Designing a nanobody against holo-[acyl-carrier-protein] synthase

The target was holo-[acyl-carrier-protein] synthase from an unclassified Oleiphilus, possibly one domain of it: MTVKGIGNDLVEIQRIARSLERYGERFAKRILSPNEFDSFLESNRPDNFLAKRFAVKEAVSKALGTGVSQGITWHDIELAHSVSGQPVAVLHQKAKLKMEEMGAETIHISLSDESGLVSAFAVLS

The starting nanobody, numbered sequentially like the target: QVQLVESGGGLVQPGRSLRLSCAASGYTTSIYGAAWYRQAPGKQRELVASIYFLGKTKYADSVKGRFTISRDNGKNTVYLQMNSLKPEDTAVYYCNVGNNDYWGQGTQVTVSS

Modelled complex:
């Protein structure tokens, strides 16, 4: 089994907060899928919530080698959690097709946040 | 530096009211989500009240109808209005605002005859 792609991203939560202040919920809806946006509305830490999804979507898009481009949208990459609470990426549409094109069978993600920063890693294998 | 300062606590008799304030300063420019927690001696910190991005609020069952969370984004401040206070409400009260993990020192609320 080989690594087919890797990506990481580091996001300052305050940068996300400033974008929310400037653009309002329009910014959140651009990044978050409808299901993720519904969850965002139920979060008492919305800046942190959005920063985590932003970081994951960026890290995964880097692991795909595309960024959020080439028909891959912010909504095609979702952050979910397993029954044990572990973060899991769910890919849809062209993001899923790109993963298959690369011959990758699984995607692994890891998240950490501290001191106003969010770090996300993604590995395709 | 991001700072959270809770204030407004004190010693009061049962049935009285207090208004807690949480002032946020630093890189935070607006409060989009916030919560009040409390911790009594020997107990775990518990969620008391939340306010969400669009202004919806939720409360722990033990405080519903008595406590009200609100915010004033012009002052970067979150409030907890606490009415009909009971001895069971005695705790250190902490706020948390939506874009940091910092906990301040809290403000002590003591409800006693």
């Amino acid at each position: 089994m080989t690594v087919k792609g890797i990506g990481n991203d580091l996001v300052e939560i305050q940068r996300i907060a400033r974008s929310l202040e400037r653009y309002g919920e329009r910014f959140a809806k651009r990044i978050l899928s409808p299901n993720e946006f519904d969850s965002f509305l139920e979060s008492n830490r919305p800046d942190n919530f959005l920063a985590k999804r932003f970081a994951v979507k960026e890290a995964v898009s880097k692991a795909l080698g595309t960024g959020v481009s080439q028909g891959i949208t912010w909504h095609d990459i979702e952050l979910a959690h397993s029954v044990s609470g572990q973060p899991v990426a769910v890919l849809h549409q062209k993001a899923k097709l790109k993963m298959e094109e690369m011959g990758a069978e699984t995607i692994h993600i890891s998240l950490s946040d501290e001191s106003g920063l969010v770090s996300a890693f993604a590995v395709l294998s | 530096q991001v700072q959270l300062v809770e204030s407004g606590g004190g010693l009061v008799q049962p049935g009285r009211s207090l208004r807690l304030s949480c002032a946020a300063s630093g890189y935070t420019t607006s409060i989009y989500g916030a919560a009040w927690y409390r911790q009594a001696p020997g107990k775990q910190r518990e969620l008391v009240a939340s306010i969400y991005f669009l202004g919806k609020t939720k409360y722990a069952d033990s405080v519903k109808g008595r406590f009200t969370i609100s915010r004033d984004n012009g002052k970067n401040t979150v409030y907890l209005q606490m009415n009909s206070l009971k001895p069971e409400d005695t705790a250190v009260y902490y706020c948390n605002v939506g874009n940091n993990d910092y906990w301040g020192q809290g403000t002590q609320v003591t409800v006693s005859s």

All structures and effects described here came from computational prediction, and real binding may differ.

The first variant was G98H, in the nanobody's CDR3, where the glycine lay lightly against the target's stretch from N44 to N48. The mutation was predicted to diminish binding sharply. No reliable complex emerged, perhaps because a histidine ring could not fit so close to the target. The starting design remained the incumbent.

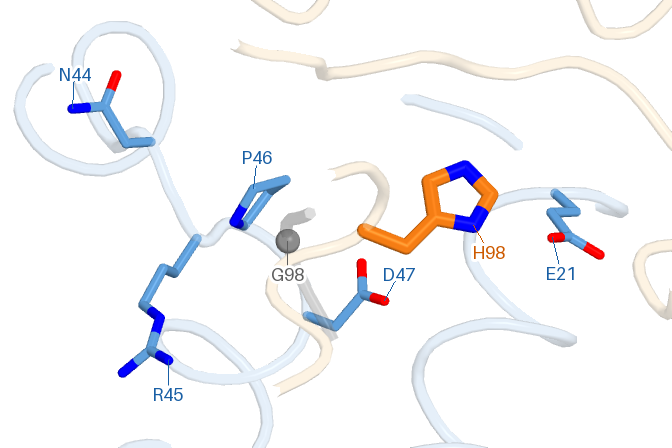
G98H near target E21 and N44 to D47, with the old side chain gray, the new one orange and target residues blue, as in all the close-ups. Each close-up shows one of several predicted models, with close polar atoms joined by dashes; only those that persist from model to model count as bonds in the text.

F53Y added a hydroxyl to a CDR2 ring that rested against target L20, E25, F40 and L41. This was expected to enhance affinity, and the variant became the incumbent. The tyrosine kept those neighbors, reached P46 and hydrogen-bonded to the backbone of E25. It probably suited this largely hydrophobic patch by preserving the ring while adding a polar anchor.

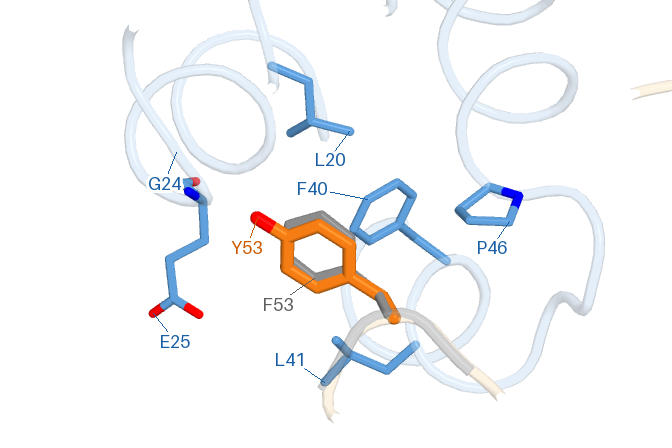
F53Y with target L20, G24, E25, F40, L41 and P46.

Next came Y32R/A34M/Y52F. In CDR1, Y32 had touched target L20 and hydrogen-bonded to E21, while A34 shared a backbone hydrogen bond with N44. In CDR2, Y52 had lain along target E42, S43 and N44. Together the mutations were predicted to boost binding, and all were carried forward. The nanobody shifted: R32 formed a salt bridge with target D47 despite the like charge of nearby R45, M34 only grazed N44, and F52 extended to L41. The binder's I31 also settled against target A17, E21 and D47. No single mutation could be given the credit.

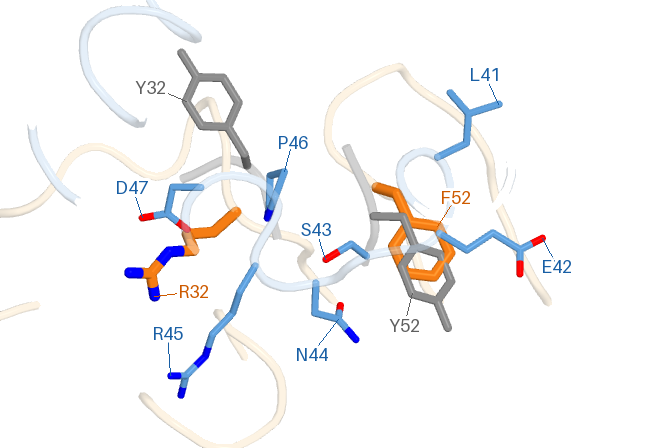
Y32R and Y52F with target L41 through D47.

F52T put a small, branched side chain in place of the ring spanning target L41 to N44. Affinity was expected to fall steeply, and the incumbent stayed. The model could not place this variant with confidence, suggesting that threonine was too small to cover that surface.

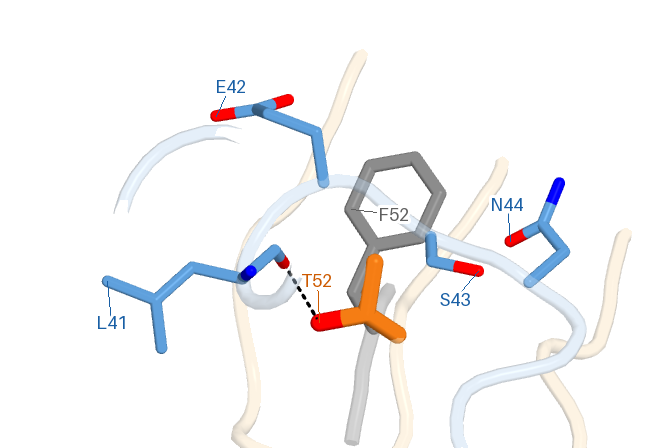
F52T with target L41, E42, S43 and N44.

In CDR1, S30H enlarged a serine that just brushed target E21. It was predicted to diminish binding and was dropped. The histidine leaned on E21, but the binder's I31 lost its own contact there, so the ring may simply have displaced a more useful neighbor.

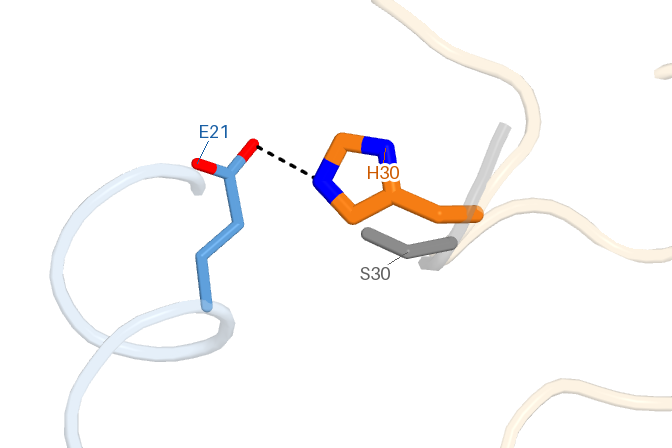
S30H with target E21.

N100S altered a CDR3 residue with no lasting contact with the target. The model expected it to enhance affinity, making this the new incumbent. The serine itself hardly reached target R45, but the binder's N99 gained a backbone hydrogen bond to that arginine, while D101 lost its salt bridge to it. The benefit may have been indirect, through the way the loop settled.

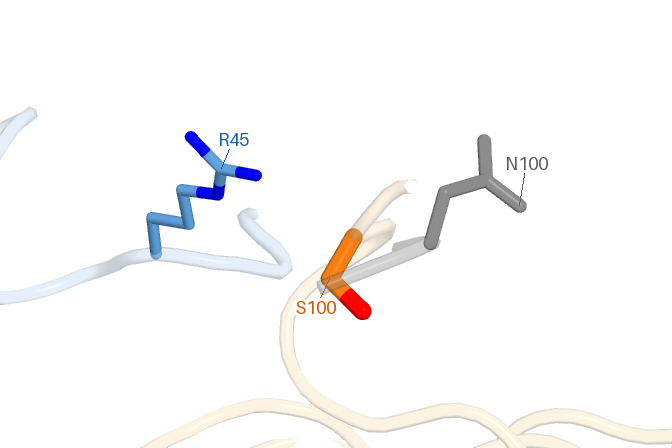
N100S with target R45.

G98A added just a methyl group to the glycine, whose backbone now hydrogen-bonded to target R45. The prediction was for greatly diminished binding, and glycine was kept. Alanine pressed against target N44 without that bond, and the salt bridge from binder R32 to target D47 disappeared. Even a small side chain seemed to disturb the fit well beyond its own position.

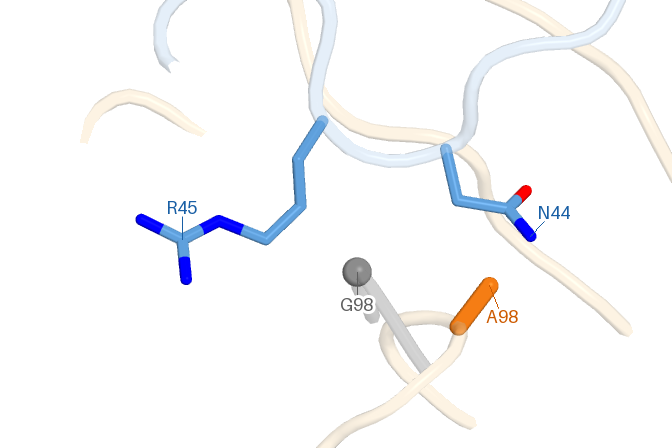
G98A with target N44 and R45.

Y27N/S30N/I31M reworked CDR1, where Y27 touched target Q14, S30 hydrogen-bonded to E21, and I31 nestled among A17, L20, E21 and D47. The combination was expected to reduce affinity severely and was discarded. With no dependable structure, the loss could not be traced to any one mutation.

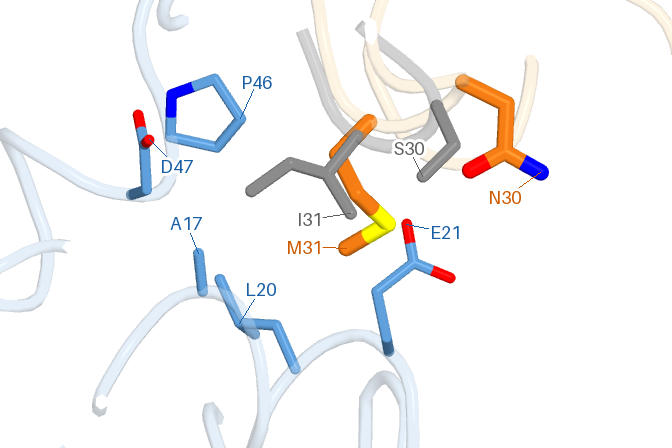
I31M and S30N with target A17, L20, E21, P46 and D47.

T28N changed a CDR1 threonine that only skimmed target A17 and D47. This variant was predicted to boost binding and took over as the incumbent. The asparagine hydrogen-bonded to target Q14 and D47. Its amide, which can both donate and accept hydrogen bonds, apparently had the reach to link them.

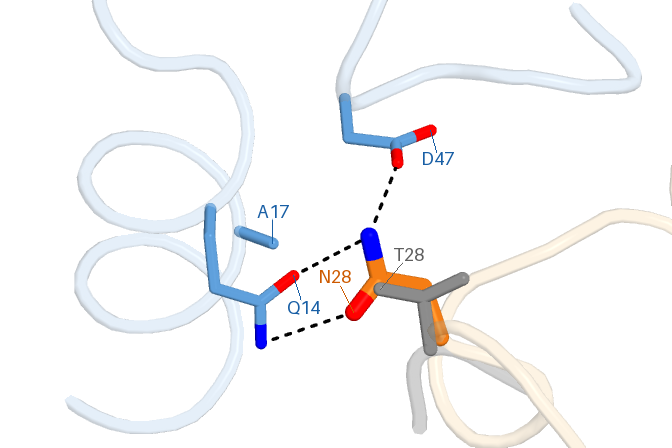
T28N with target Q14, A17 and D47.

N28R then exchanged that link to target Q14 and D47 for a long, positive side chain. A large reduction in affinity was expected, so N28 stayed. The arginine formed a salt bridge with target E21 instead, and the binder's S30 lost its hydrogen bond to the same glutamate. The new charge pair probably could not repay the bonds it displaced.

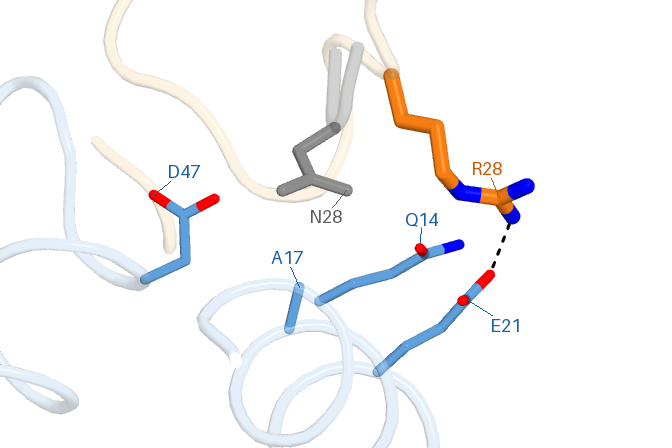
N28R with target Q14, A17, E21 and D47.

R32T shortened the CDR1 arginine that lay along target R45, paired with D47 and hydrogen-bonded to N48. It was predicted to diminish binding strongly and was set aside. Threonine made only faint contact with target N44 and P46, and the binder's N28 lost its bonds to Q14 and D47. Removing the like charge beside R45 apparently mattered less than losing the arginine's contacts.

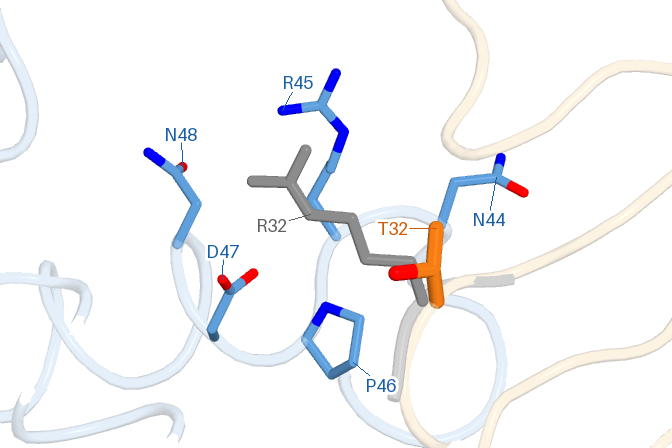
R32T with target N44 through N48.

N28S/R32N/K56Y replaced both CDR1 residues bonded to target D47, along with a CDR2 lysine that formed a salt bridge with target E42. Affinity was expected to be much reduced, leaving the incumbent in place. No trustworthy arrangement was found. Losing positive partners for these acidic residues was a plausible cause, though the mutations were not separated.

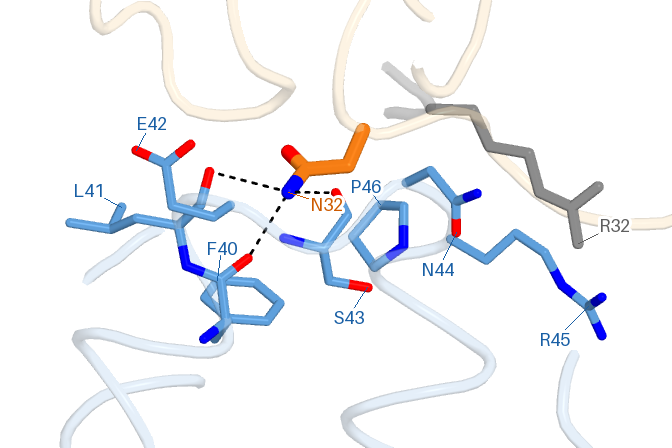
R32N with target F40 through P46.

I31Y/G33S/Y53W added bulk in CDR1 and CDR2. I31 had contacted target A17, L20, E21 and D47, and G33 had bonded backbone to backbone with N44. Y53 by now hydrogen-bonded to the backbone of target L20 and touched F40 and P46. The variant was predicted to diminish binding greatly and was not kept. Y31 made hydrogen bonds to target A17 and E21, S33 added one to N44, and W53 reached G24. However, the bond to the L20 backbone vanished, as did those made by binder N28 and S30. The larger residues may have gained contacts at the expense of the overall fit.

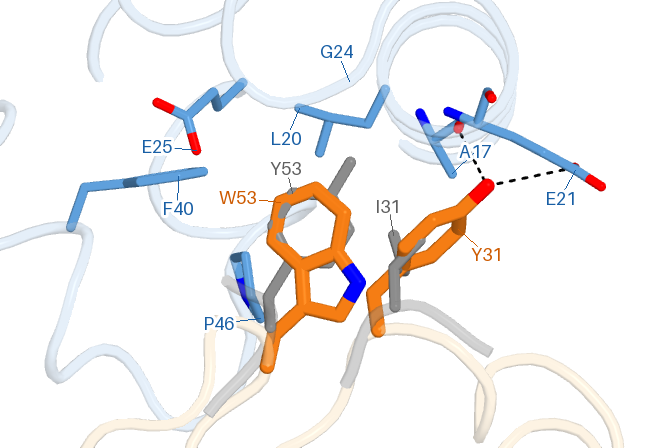
I31Y and Y53W with target A17, L20, E21, G24, E25, F40 and P46.

G98M tried a flexible side chain at the glycine bonded to target R45. It was expected to reduce affinity drastically, and the incumbent stood. The model gave no convincing complex. Taken with histidine and alanine, this suggested that the position lacked room for a side chain or needed a backbone shape that favors glycine.

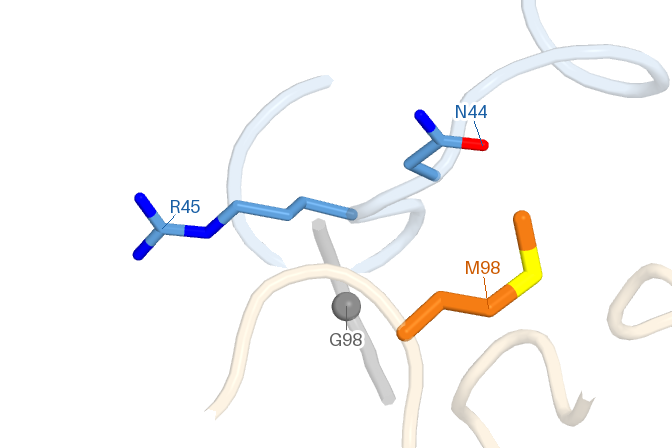
G98M with target N44 and R45.

R32V offered a small hydrophobic residue in place of the arginine that engaged target R45, D47 and N48. Binding was predicted to diminish, and the arginine was retained. Like threonine, valine scarcely met target N44 and P46, and the hydrogen bonds from binder N28 and S30 were lost. The long, charged side chain probably helped hold the rest of CDR1 in position.

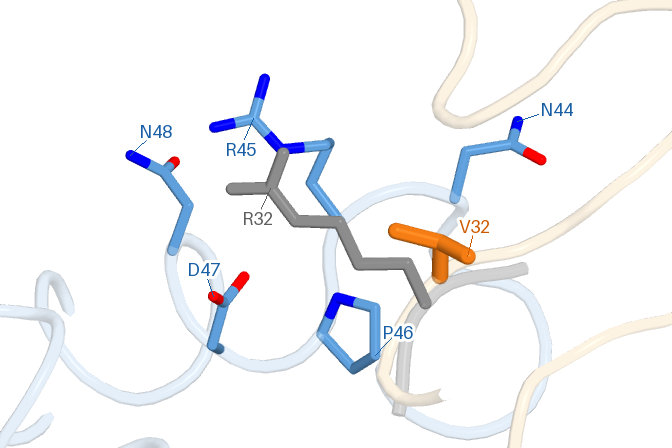
R32V with target N44 through N48.

F52Y restored the hydroxyl to the ring lying against target L41, E42 and S43. Predicted affinity was essentially unchanged, so the incumbent kept F52. Tyrosine touched the same residues, implying that the ring mattered and the hydroxyl was optional.

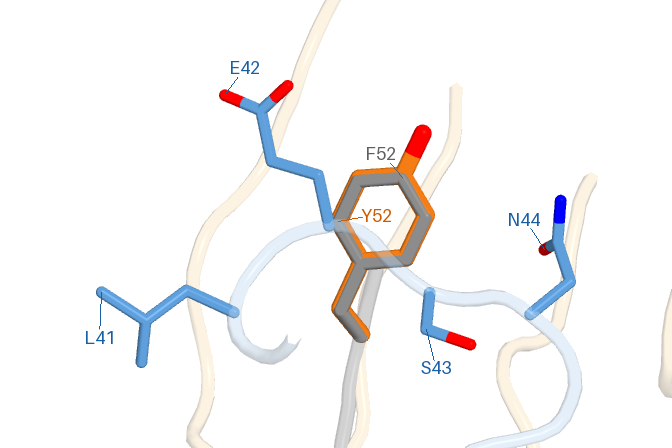
F52Y with target L41, E42, S43 and N44.

K58M removed the charge from a CDR2 lysine paired with target E42. Binding was predicted to stay about the same, and the mutation was not adopted. Methionine made little contact with E42. The salt bridge seemed dispensable, perhaps because the binder's K56 also served that glutamate.

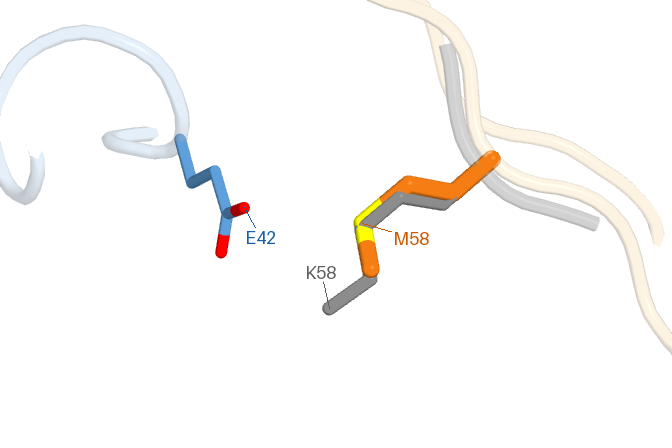
K58M with target E42.

G33E/F52S/Y53L put a charge at the glycine bonded to target N44 and removed the rings that covered L41 to S43 and L20, F40 and P46. This was expected to reduce affinity heavily, and the incumbent held. The complex could not be modelled reliably. Losing the ring at 52 fitted the earlier threonine result, but any of the mutations could have contributed.

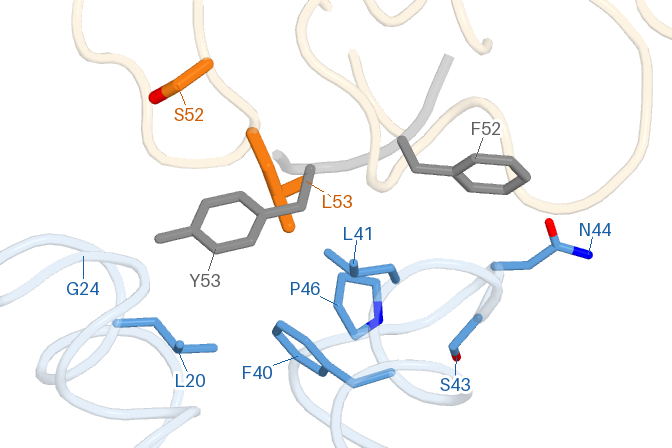
Y53L and F52S with target L20, G24, F40, L41, S43, N44 and P46.

The best design overall was therefore T28N/Y32R/A34M/Y52F/F53Y/N100S. It had a confidently modelled interface and was predicted to bind far more strongly than the starting nanobody.

Its sequence was: QVQLVESGGGLVQPGRSLRLSCAASGYNTSIRGMAWYRQAPGKQRELVASIFYLGKTKYADSVKGRFTISRDNGKNTVYLQMNSLKPEDTAVYYCNVGNSDYWGQGTQVTVSS

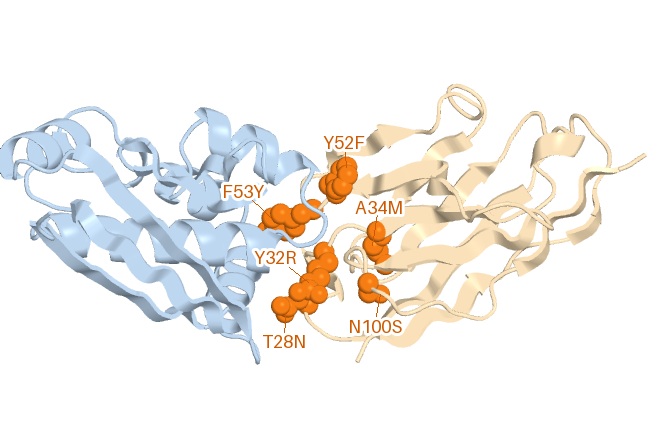
The final complex, with the target pale blue, the binder pale orange and side chains that differ from the start as orange spheres.

For this target, the predictions favored a CDR1 with a short amide at 28 linking target Q14 and D47, a small serine at 30 beside E21, and an arginine at 32 reaching D47 and N48, with I31 resting against A17 and L20. In CDR2, they favored phenylalanine or tyrosine at 52 along target L41 to S43, and tyrosine at 53 against L20, F40 and P46. The binder's L54 covered target F37 and L41, and K56 paired with E42, while the charge at 58 appeared optional. Binder G33, G98 and N99 met target N44 and R45 through backbone hydrogen bonds, with serine preferred over asparagine at 100. The predictions argued against any side chain at 98, small residues at 32 or 52, and bulkier residues in CDR1 that won new contacts by displacing existing ones.